Mutating a minibinder against a KIB1-4 beta-propeller protein

Target, from a KIB1-4 beta-propeller domain-containing protein of the Brassicaceae: MLDKCSMTNHLVESPCGELFFIKWYTQCIHKEDEDGDLEFIHSSTKRFMVFRQDGMSKDFCYTEDIGDLCIFLSESEAFCVKTSLYPGLKPNSIYYLGPRLGSYDLASGTNSPFLYPFDLFSEF

Starting minibinder: SEFPEAVVEFFLELEREIAKVRGYPREDQREAQVVMEQGFISLKNGEKDLEEAIREIREKIEEILR

Predicted structure:
């Protein structure tokens, strides 16, 4: 089985005007069929890295703490909301849509796919 | 439409559906994941509004879990 890694970059602005840069790391898993061709098995989110722009220097600094915010992220769209406005949303998190659906806790670095909590690691 | 708010509500509704599916075999969960992803694409592309996207997801998941 051959693993395939990719990374995409995303920019999102918070309701208060803070700018965040996000690196979204995904892994595509393939296997070789009988003819030697690669066959896609599945893809999964591995990690996010979030960088907050400093208001003074304009540099982006790595962070694991965005407070009461959460980020919604897909391949083409990104937005940020205050979780206090939506009961049930987890703060300090990224909700991602594709290649799988799930959430990611920034403080712990825990990836929680919505439907594959054991499937991503079923080979144990 | 209010797309950001629709996406937030979409995710909140999906968490309810996820709770139903987690008790089923892995193949059912994989099918449900595809259904949910397709529903999001329909919402994102404007082909369906929130209520329609969620309704179709619920119906397809009921079929998977029968």
């Amino acid at each position: 089985m051959l693993d395939k890694c990719s990374m995409t970059n995303h920019l999102v602005e918070s309701p208060c005007g803070e700018l965040f840069f996000i690196k979204w790391y995904t892994q595509c898993i393939h296997k070789e069929d009988e003819d030697g061709d690669l066959e896609f098995i599945h893809s999964s989110t591995k990690r996010f890295m979030v960088f907050r722009q400093d208001g003074m220097s304009k540099d982006f600094c790595y962070t694991e703490d965005i407070g009461d915010l959460c980020i919604f992220l897909s391949e083409s769209e990104a937005f940020c909301v205050k979780t206090s406005l939506y009961p049930g949303l987890k703060p300090n998190s990224i909700y991602y849509l594709g290649p799988r659906l799930g959430s990611y806790d920034l403080a712990s670095g825990t990836n929680s796919p919505f439907l594959y909590p054991f499937d991503l690691f079923s080979e144990f | 439409s209010e797309f950001p708010e629709a996406v937030v509500e979409f995710f909140l509704e999906l968490e309810r559906e996820i709770a139903k599916v987690r008790g089923y075999p892995r193949e059912d969960q994989r099918e449900a994941q595809v259904v949910m992803e397709q529903g999001f694409i329909s919402l994102k592309n404007g082909e369906k509004d929130l209520e329609e996207a969620i309704r179709e997801i619920r119906e397809k998941i009921e079929e998977i879990l029968r």

The binder has 66 residues, and every residue numbered 70 or higher below is the target's. The site is largely hydrophobic. Binder helix 1 runs from Phe79, across Phe72, Leu89 and Tyr95, to a loop bearing Phe114 and Leu115. Helix 2 lies alongside, meeting Leu97, Arg100, Leu101 and Leu115. The structures and binding effects described here may be believable, but all are computed rather than measured.

1. Met36, in helix 2, rests against target Leu115. What does p.Met36Leu do? The mutant ranks about level with the parent sequence, meaning the best design so far, which is replaced only when a mutant ranks better. Leu36 just grazes Leu101 and Leu115, and Glu15 leaves Phe114, so close packing here seems dispensable.

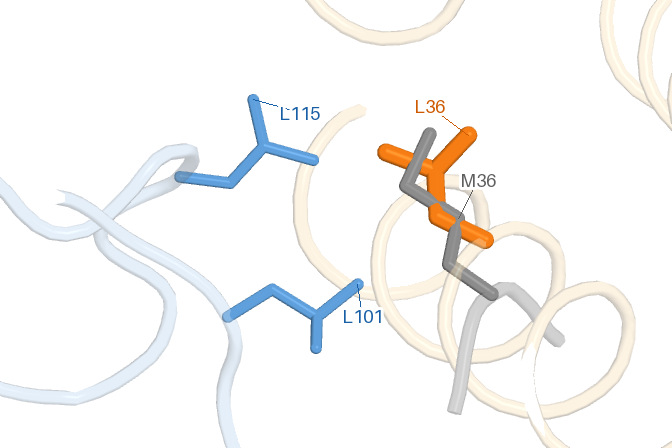
Close-up of p.Met36Leu, with the old side chain gray, the new one orange, and target Leu101 and Leu115 blue. Each close-up shows one of several predicted models, with close polar atoms joined by dashes; the text follows the consensus of the predictions, so the two can differ.

2. Pro4, near the start of helix 1, lies on target Phe79. How does p.Pro4Arg fare? There is no real predicted change. Arg4 keeps the Phe79 contact and forms a salt bridge with Glu77, but competition from water may leave such a charge pair worth little.

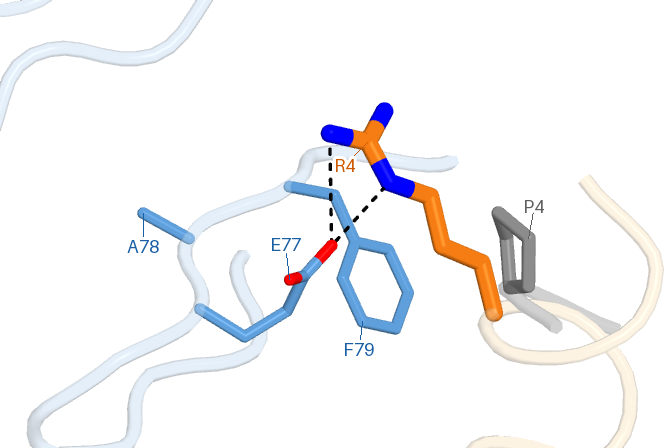
The mutation p.Pro4Arg beside target Glu77, Ala78 and Phe79.

3. Arg26, in helix 2, has no lasting contact with the target. What follows from p.Arg26His? The ranking hardly moves. His26 settles against Tyr116, a peripheral contact that apparently adds little.

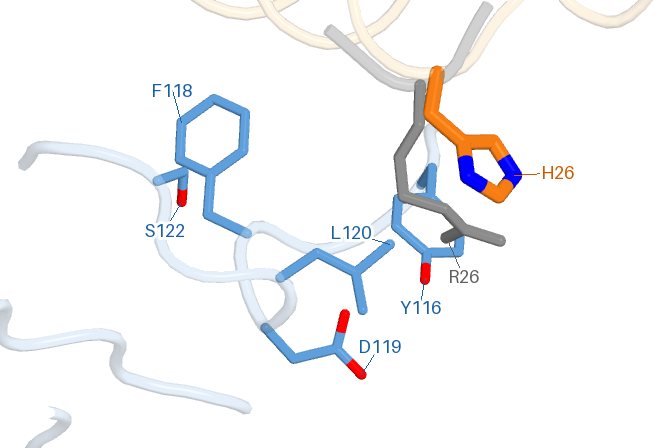
The mutation p.Arg26His near target Tyr116, Phe118 and Asp119.

4. Arg22 hydrogen-bonds to the backbone of target Phe114, Arg26 has no steady partner, and Arg30 brushes Tyr116. What happens with p.Arg22Leu, p.Arg26Tyr and p.Arg30Met? Together they are expected neither to help nor to hurt. Tyr26 meets Tyr116 and Met30 meets Leu120, while Leu22 only skims Leu115 and Glu15 leaves Phe114. New packing may offset the lost hydrogen bond.

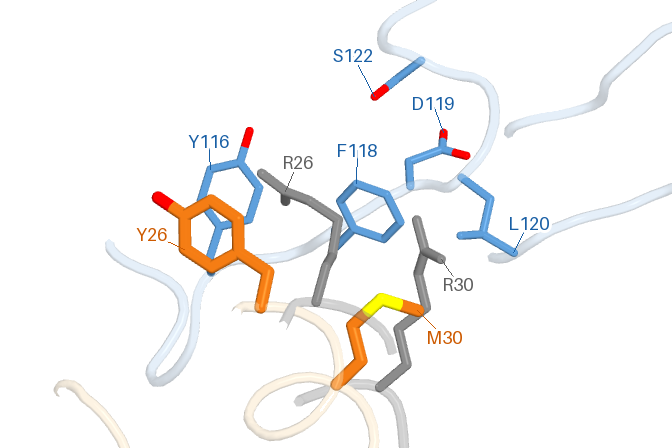
The mutations p.Arg26Tyr and p.Arg30Met near target Tyr116, Phe118 and Leu120.

5. Val8, in helix 1, sits among target Phe72, Phe79, Tyr86 and Leu89. What is the effect of p.Val8Ile? This mutant ranks much like the parent sequence. Ile8 keeps those neighbors and also reaches Val81, suggesting that the pocket accepts an extra carbon without rewarding it.

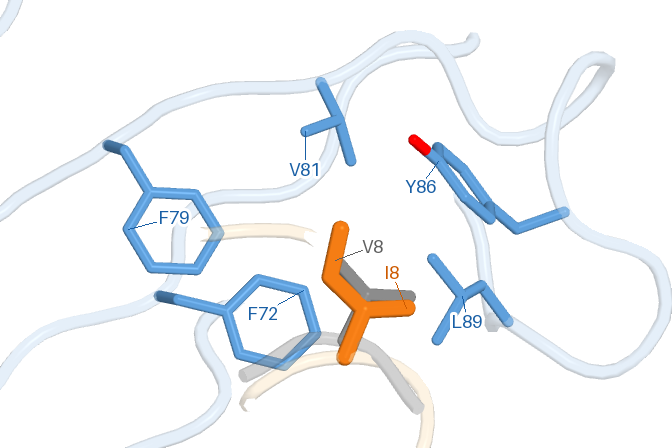
The mutation p.Val8Ile among target Phe72, Phe79, Val81, Tyr86 and Leu89.

6. Pro4 touches target Phe79, Arg26 lacks a stable contact, and Phe40 in helix 2 leans on Leu97. How do p.Pro4Arg, p.Arg26Glu and p.Phe40Tyr fare? The mutant ranks better and becomes the parent sequence. Arg4 stays on Phe79, Glu26 grazes Tyr116, and Leu14 leaves Phe114. Tyr40 retains Leu97, and its added hydroxyl allows a hydrogen bond to Ser74. Since Arg4 alone was neutral, Tyr40 or Glu26 may be responsible, but neither is tested separately.

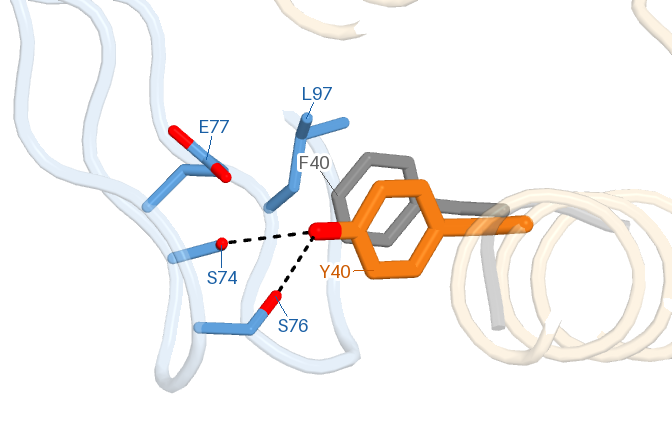
The mutation p.Phe40Tyr beside target Ser74, Ser76, Glu77 and Leu97.

7. Val8 occupies its hydrophobic pocket, Glu15 lies against target Phe114, and Lys44 just reaches Ser76. What comes of p.Val8Leu, p.Glu15Asp and p.Lys44Leu? The result is a predicted loss. Leu8 keeps Phe72 and Tyr86 but gives up Phe79 and Leu89, Asp15 merely brushes Gly88, and Leu44 skims Ser74 and Leu97. Tyr40 also loses its bond to Ser74. Leucine's different branching may fit the pocket poorly, though any of the mutations could contribute.

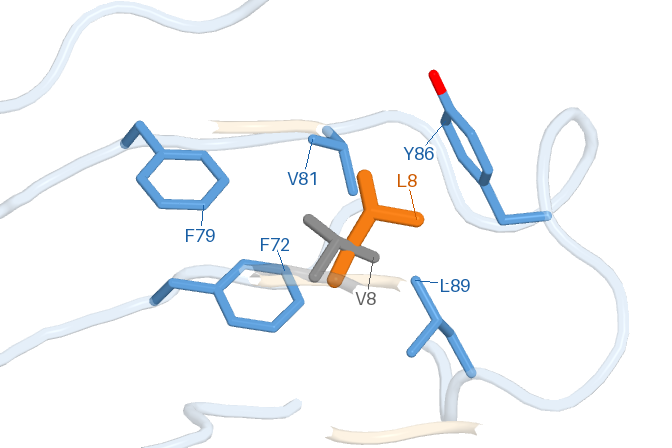
The mutation p.Val8Leu among target Phe72, Phe79, Tyr86 and Leu89.

8. Glu31, in helix 2, makes no steady target contact. Does the charge reversal p.Glu31Lys matter? The prediction is essentially unchanged. Lys31 finds no partner either, which probably explains why both charges are tolerated.

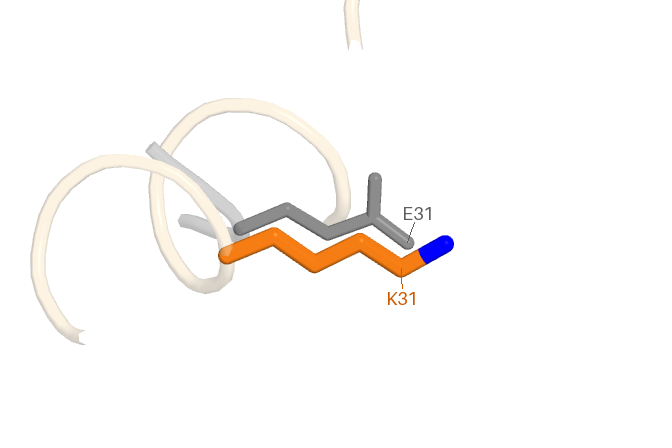
The mutation p.Glu31Lys, with no target residue near enough to draw.

9. Arg4 rests on target Phe79. Where does p.Arg4Tyr rank? It comes out about even with the parent sequence. Tyr4 holds Phe79 and hydrogen-bonds to Glu77, while the bond between Tyr40 and Ser74 disappears. Position 4 appears to accept quite different side chains.

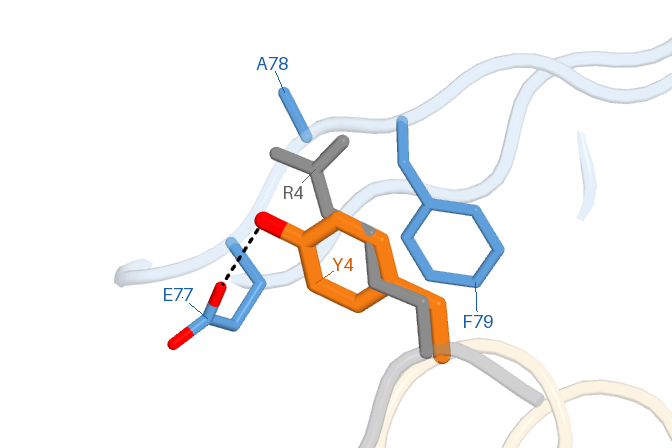
The mutation p.Arg4Tyr beside target Glu77, Ala78 and Phe79.

10. Val8 is surrounded by target Phe72, Phe79, Tyr86 and Leu89. What does p.Val8Trp bring? It is expected to hurt badly. Trp8 touches the same residues plus Cys70, Ile71, Cys80 and Val81, and Tyr40 loses its bond to Ser74. The indole is probably too bulky for a pocket that suits valine or isoleucine, so the extra contacts may signal crowding.

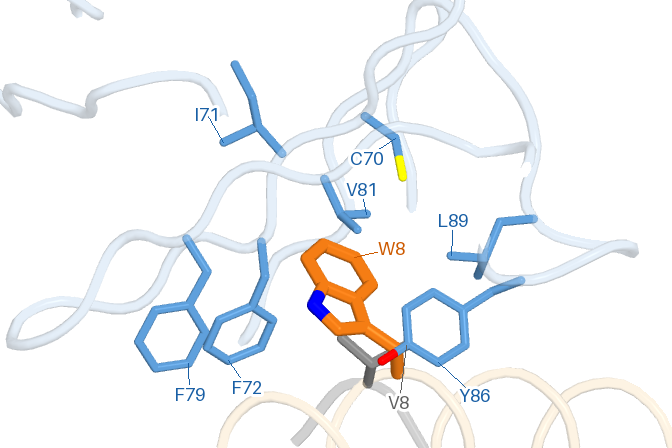
The mutation p.Val8Trp among target Cys70, Ile71, Phe72, Phe79 and Val81.

11. In the parent sequence, Arg4 meets target Phe79, Arg30 meets Phe118 and Glu37 meets Pro99. How do p.Arg4Leu, p.Arg30Lys and p.Glu37Lys turn out? The mutant ranks far worse. Leu4 touches Phe79 and Val81, Lys30 has no steady partner, Lys37 hydrogen-bonds to the Gly98 backbone, and Tyr40's bond to Ser74 is gone. Glu37 pairs with Arg100 in the starting design, so a positive charge there may be repelled, although that mutation is not isolated.

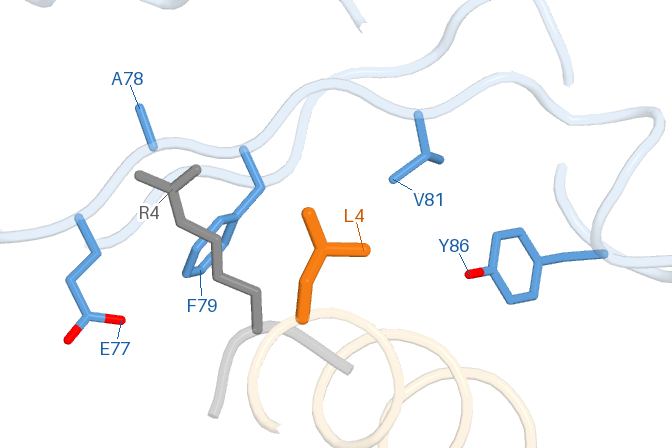
The mutation p.Arg4Leu near target Glu77, Phe79 and Val81.

12. Arg4 lies on target Phe79, Leu12 on Gly88 and Leu89, and Glu37 on Pro99. What about p.Arg4Leu, p.Leu12Phe and p.Glu37Tyr? A predicted loss follows. Leu4 adds Val81, Phe12 keeps the same partners, and Tyr37 covers Gly98 and Pro99. However, Val8 parts from Phe79 and Glu15 from Phe114. Disturbed helix 1 packing or removal of the acid near Arg100 could be the cause.

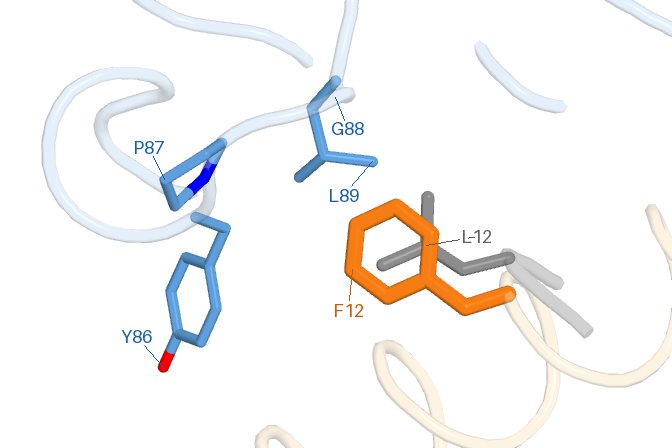
The mutation p.Leu12Phe beside target Tyr86, Pro87, Gly88 and Leu89.

13. Phe11, midway along helix 1, presses on target Phe72, Tyr95, Leu97 and Phe114. What does p.Phe11Val do? It gives a large predicted gain and is carried forward. Val11 still touches Phe72, Tyr95 and Phe114. Leu14 now reaches Phe114 and Met36 reaches Leu115, although Glu15's packing and Tyr40's bond to Ser74 are lost. The ring may have been propping the surfaces apart, with valine letting its neighbors settle.

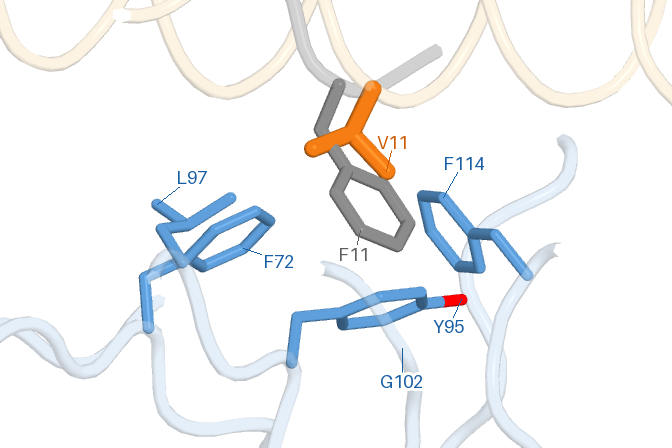
The mutation p.Phe11Val among target Phe72, Tyr95, Leu97 and Phe114.

14. Ile18 contacts target Phe114 and Leu115, Lys44 grazes Ser76, and Glu59 in helix 3 has no target partner. How do p.Ile18Ala, p.Lys44Glu and p.Glu59Arg fare? They are expected to help, and all three enter the parent sequence. Ala18 keeps both contacts, Glu44 hydrogen-bonds to Ser76, and Arg59 remains unengaged. Glu15 regains Phe114 and forms a salt bridge with Lys90, while Tyr40 bonds to Ser74 again. A compact, helix-favoring alanine and a new hydrogen-bond acceptor could both contribute, in unknown shares.

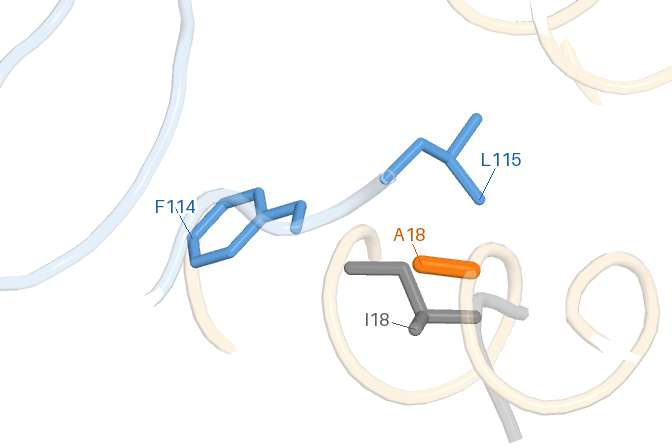
The mutation p.Ile18Ala beside target Phe114 and Leu115.

15. Phe3, early in helix 1, lies against target Glu77. What is the effect of p.Phe3Arg? The mutant ranks worse. Arg3 keeps that contact and adds a salt bridge to Glu77, and Val11 gains Leu97, so the contacts do not explain the result.

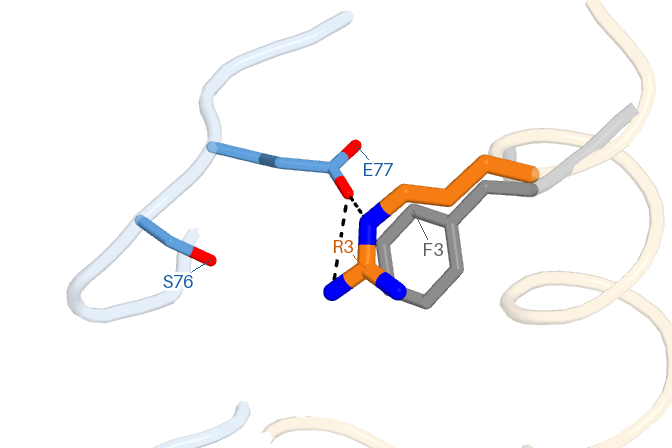
The mutation p.Phe3Arg beside target Ser76 and Glu77.

16. Phe3 touches target Glu77, whereas Glu2 and the loop residue Tyr24 have no steady target partners. What follows from p.Glu2Ala, p.Phe3Arg and p.Tyr24Lys? This combination is expected to hurt. Ala2 and Lys24 stay unengaged, and Arg3 pairs with Glu77 as Arg4 loses its own salt bridge there. Tyr40 trades Ser74 for a bond to the Leu97 backbone. Arg3 is the likeliest cause, given its predicted loss alone.

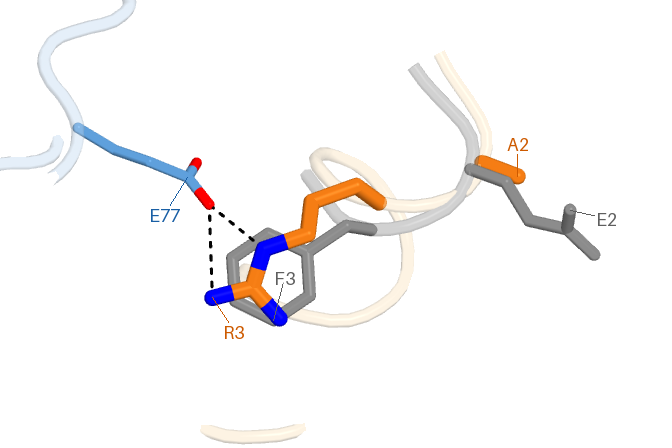
The mutations p.Phe3Arg and p.Glu2Ala near target Glu77.

17. Asp28 and Ile41 in helix 2, and Arg66 at the chain's end, make no lasting target contacts. What happens with p.Asp28Ser, p.Ile41Arg and p.Arg66Asn? The ranking stays about where it was. None of the replacements engages the target, presumably leaving the interface undisturbed.

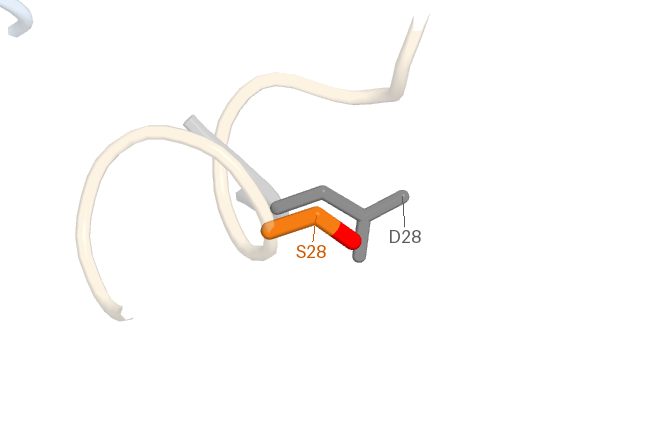
The mutation p.Asp28Ser, with no target residue close enough to show.

18. Val7 rests on target Phe79, Val8 fills the adjoining pocket, and Gln29 skims Leu115 and Tyr116. How do p.Val7Phe, p.Val8Ile and p.Gln29Trp turn out? The predicted loss is large. Phe7 spreads over Phe72, Ser74, Phe79 and Leu97, Ile8 keeps the pocket contacts, and Trp29 lies along Tyr116, Pro117 and Phe118. Arg22 loses its bond to the Phe114 backbone, and Tyr40 its packing against Ser74. Ile8 was neutral in the starting design, so crowding by one or both new rings seems more likely to blame.

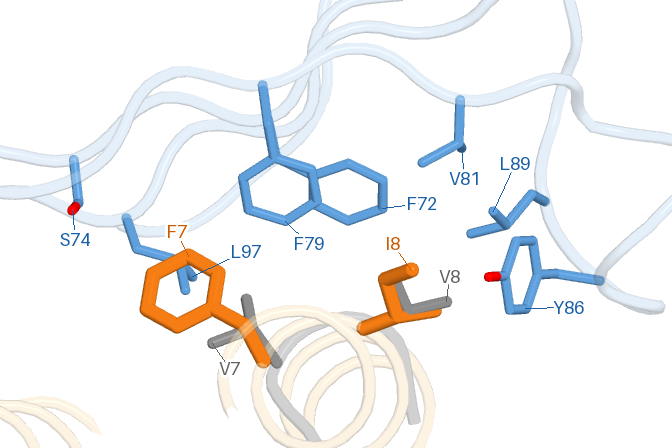
The mutations p.Val8Ile and p.Val7Phe among target Phe72, Ser74, Phe79, Leu89 and Leu97.

19. Val8 sits in its pocket, Leu12 covers target Gly88 and Leu89, and Tyr40 engages Ser74 and Leu97. What comes of p.Val8Ala, p.Leu12Ala and p.Tyr40Ile? The mutant ranks far worse, and the binder shifts on the target. Ala8 retains only Phe72 and Tyr86, Ala12 meets Tyr86 and Leu89, and Ile40 moves to Leu115. Val11 leaves Phe114, while Ala18 and Val21 leave Leu115. Trimming all three side chains probably removes the anchors that position the helices.

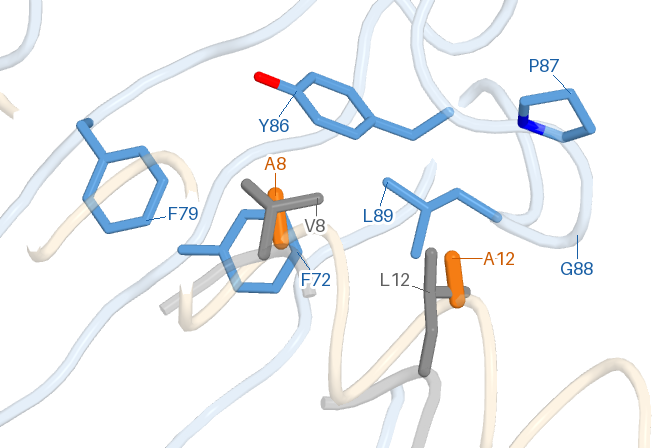
The mutations p.Val8Ala and p.Leu12Ala near target Phe72, Phe79, Tyr86, Gly88 and Leu89.

The best design overall is mutant 14, which ranks far better than the start and has a confidently predicted interface. It carries p.Pro4Arg, p.Phe11Val, p.Ile18Ala, p.Arg26Glu, p.Phe40Tyr, p.Lys44Glu and p.Glu59Arg.

Its sequence: SEFREAVVEFVLELEREAAKVRGYPEEDQREAQVVMEQGYISLENGEKDLEEAIREIRRKIEEILR

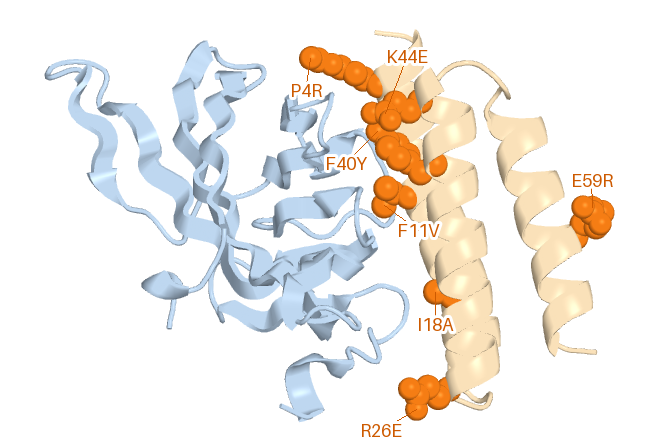
The final complex, with the target pale blue, the binder pale orange and the side chains that differ from the start as orange spheres.

Against this target, the predictions favor a helix 1 face of modestly sized hydrophobic residues: Val7, Val8, Val11 and Leu12 over the target patch around Phe72, Phe79 and Leu89, then Leu14, Ala18 and Val21 along Phe114 and Leu115. The clearest preference is for valine over phenylalanine at position 11. Position 8 takes valine or isoleucine, position 3 prefers phenylalanine to arginine, and position 4 is permissive.

Around that core, the favored design pairs binder Glu15 with Lys90, Arg22 with the Phe114 backbone, Glu37 with Arg100, Tyr40 with Ser74 and Glu44 with Ser76, although none of these is tested alone. The predictions argue against tryptophan at position 8. Less directly, through combined mutations, they also discourage adding large rings at 7 and 29, replacing the acid at 37, and shrinking 8, 12 and 40 together.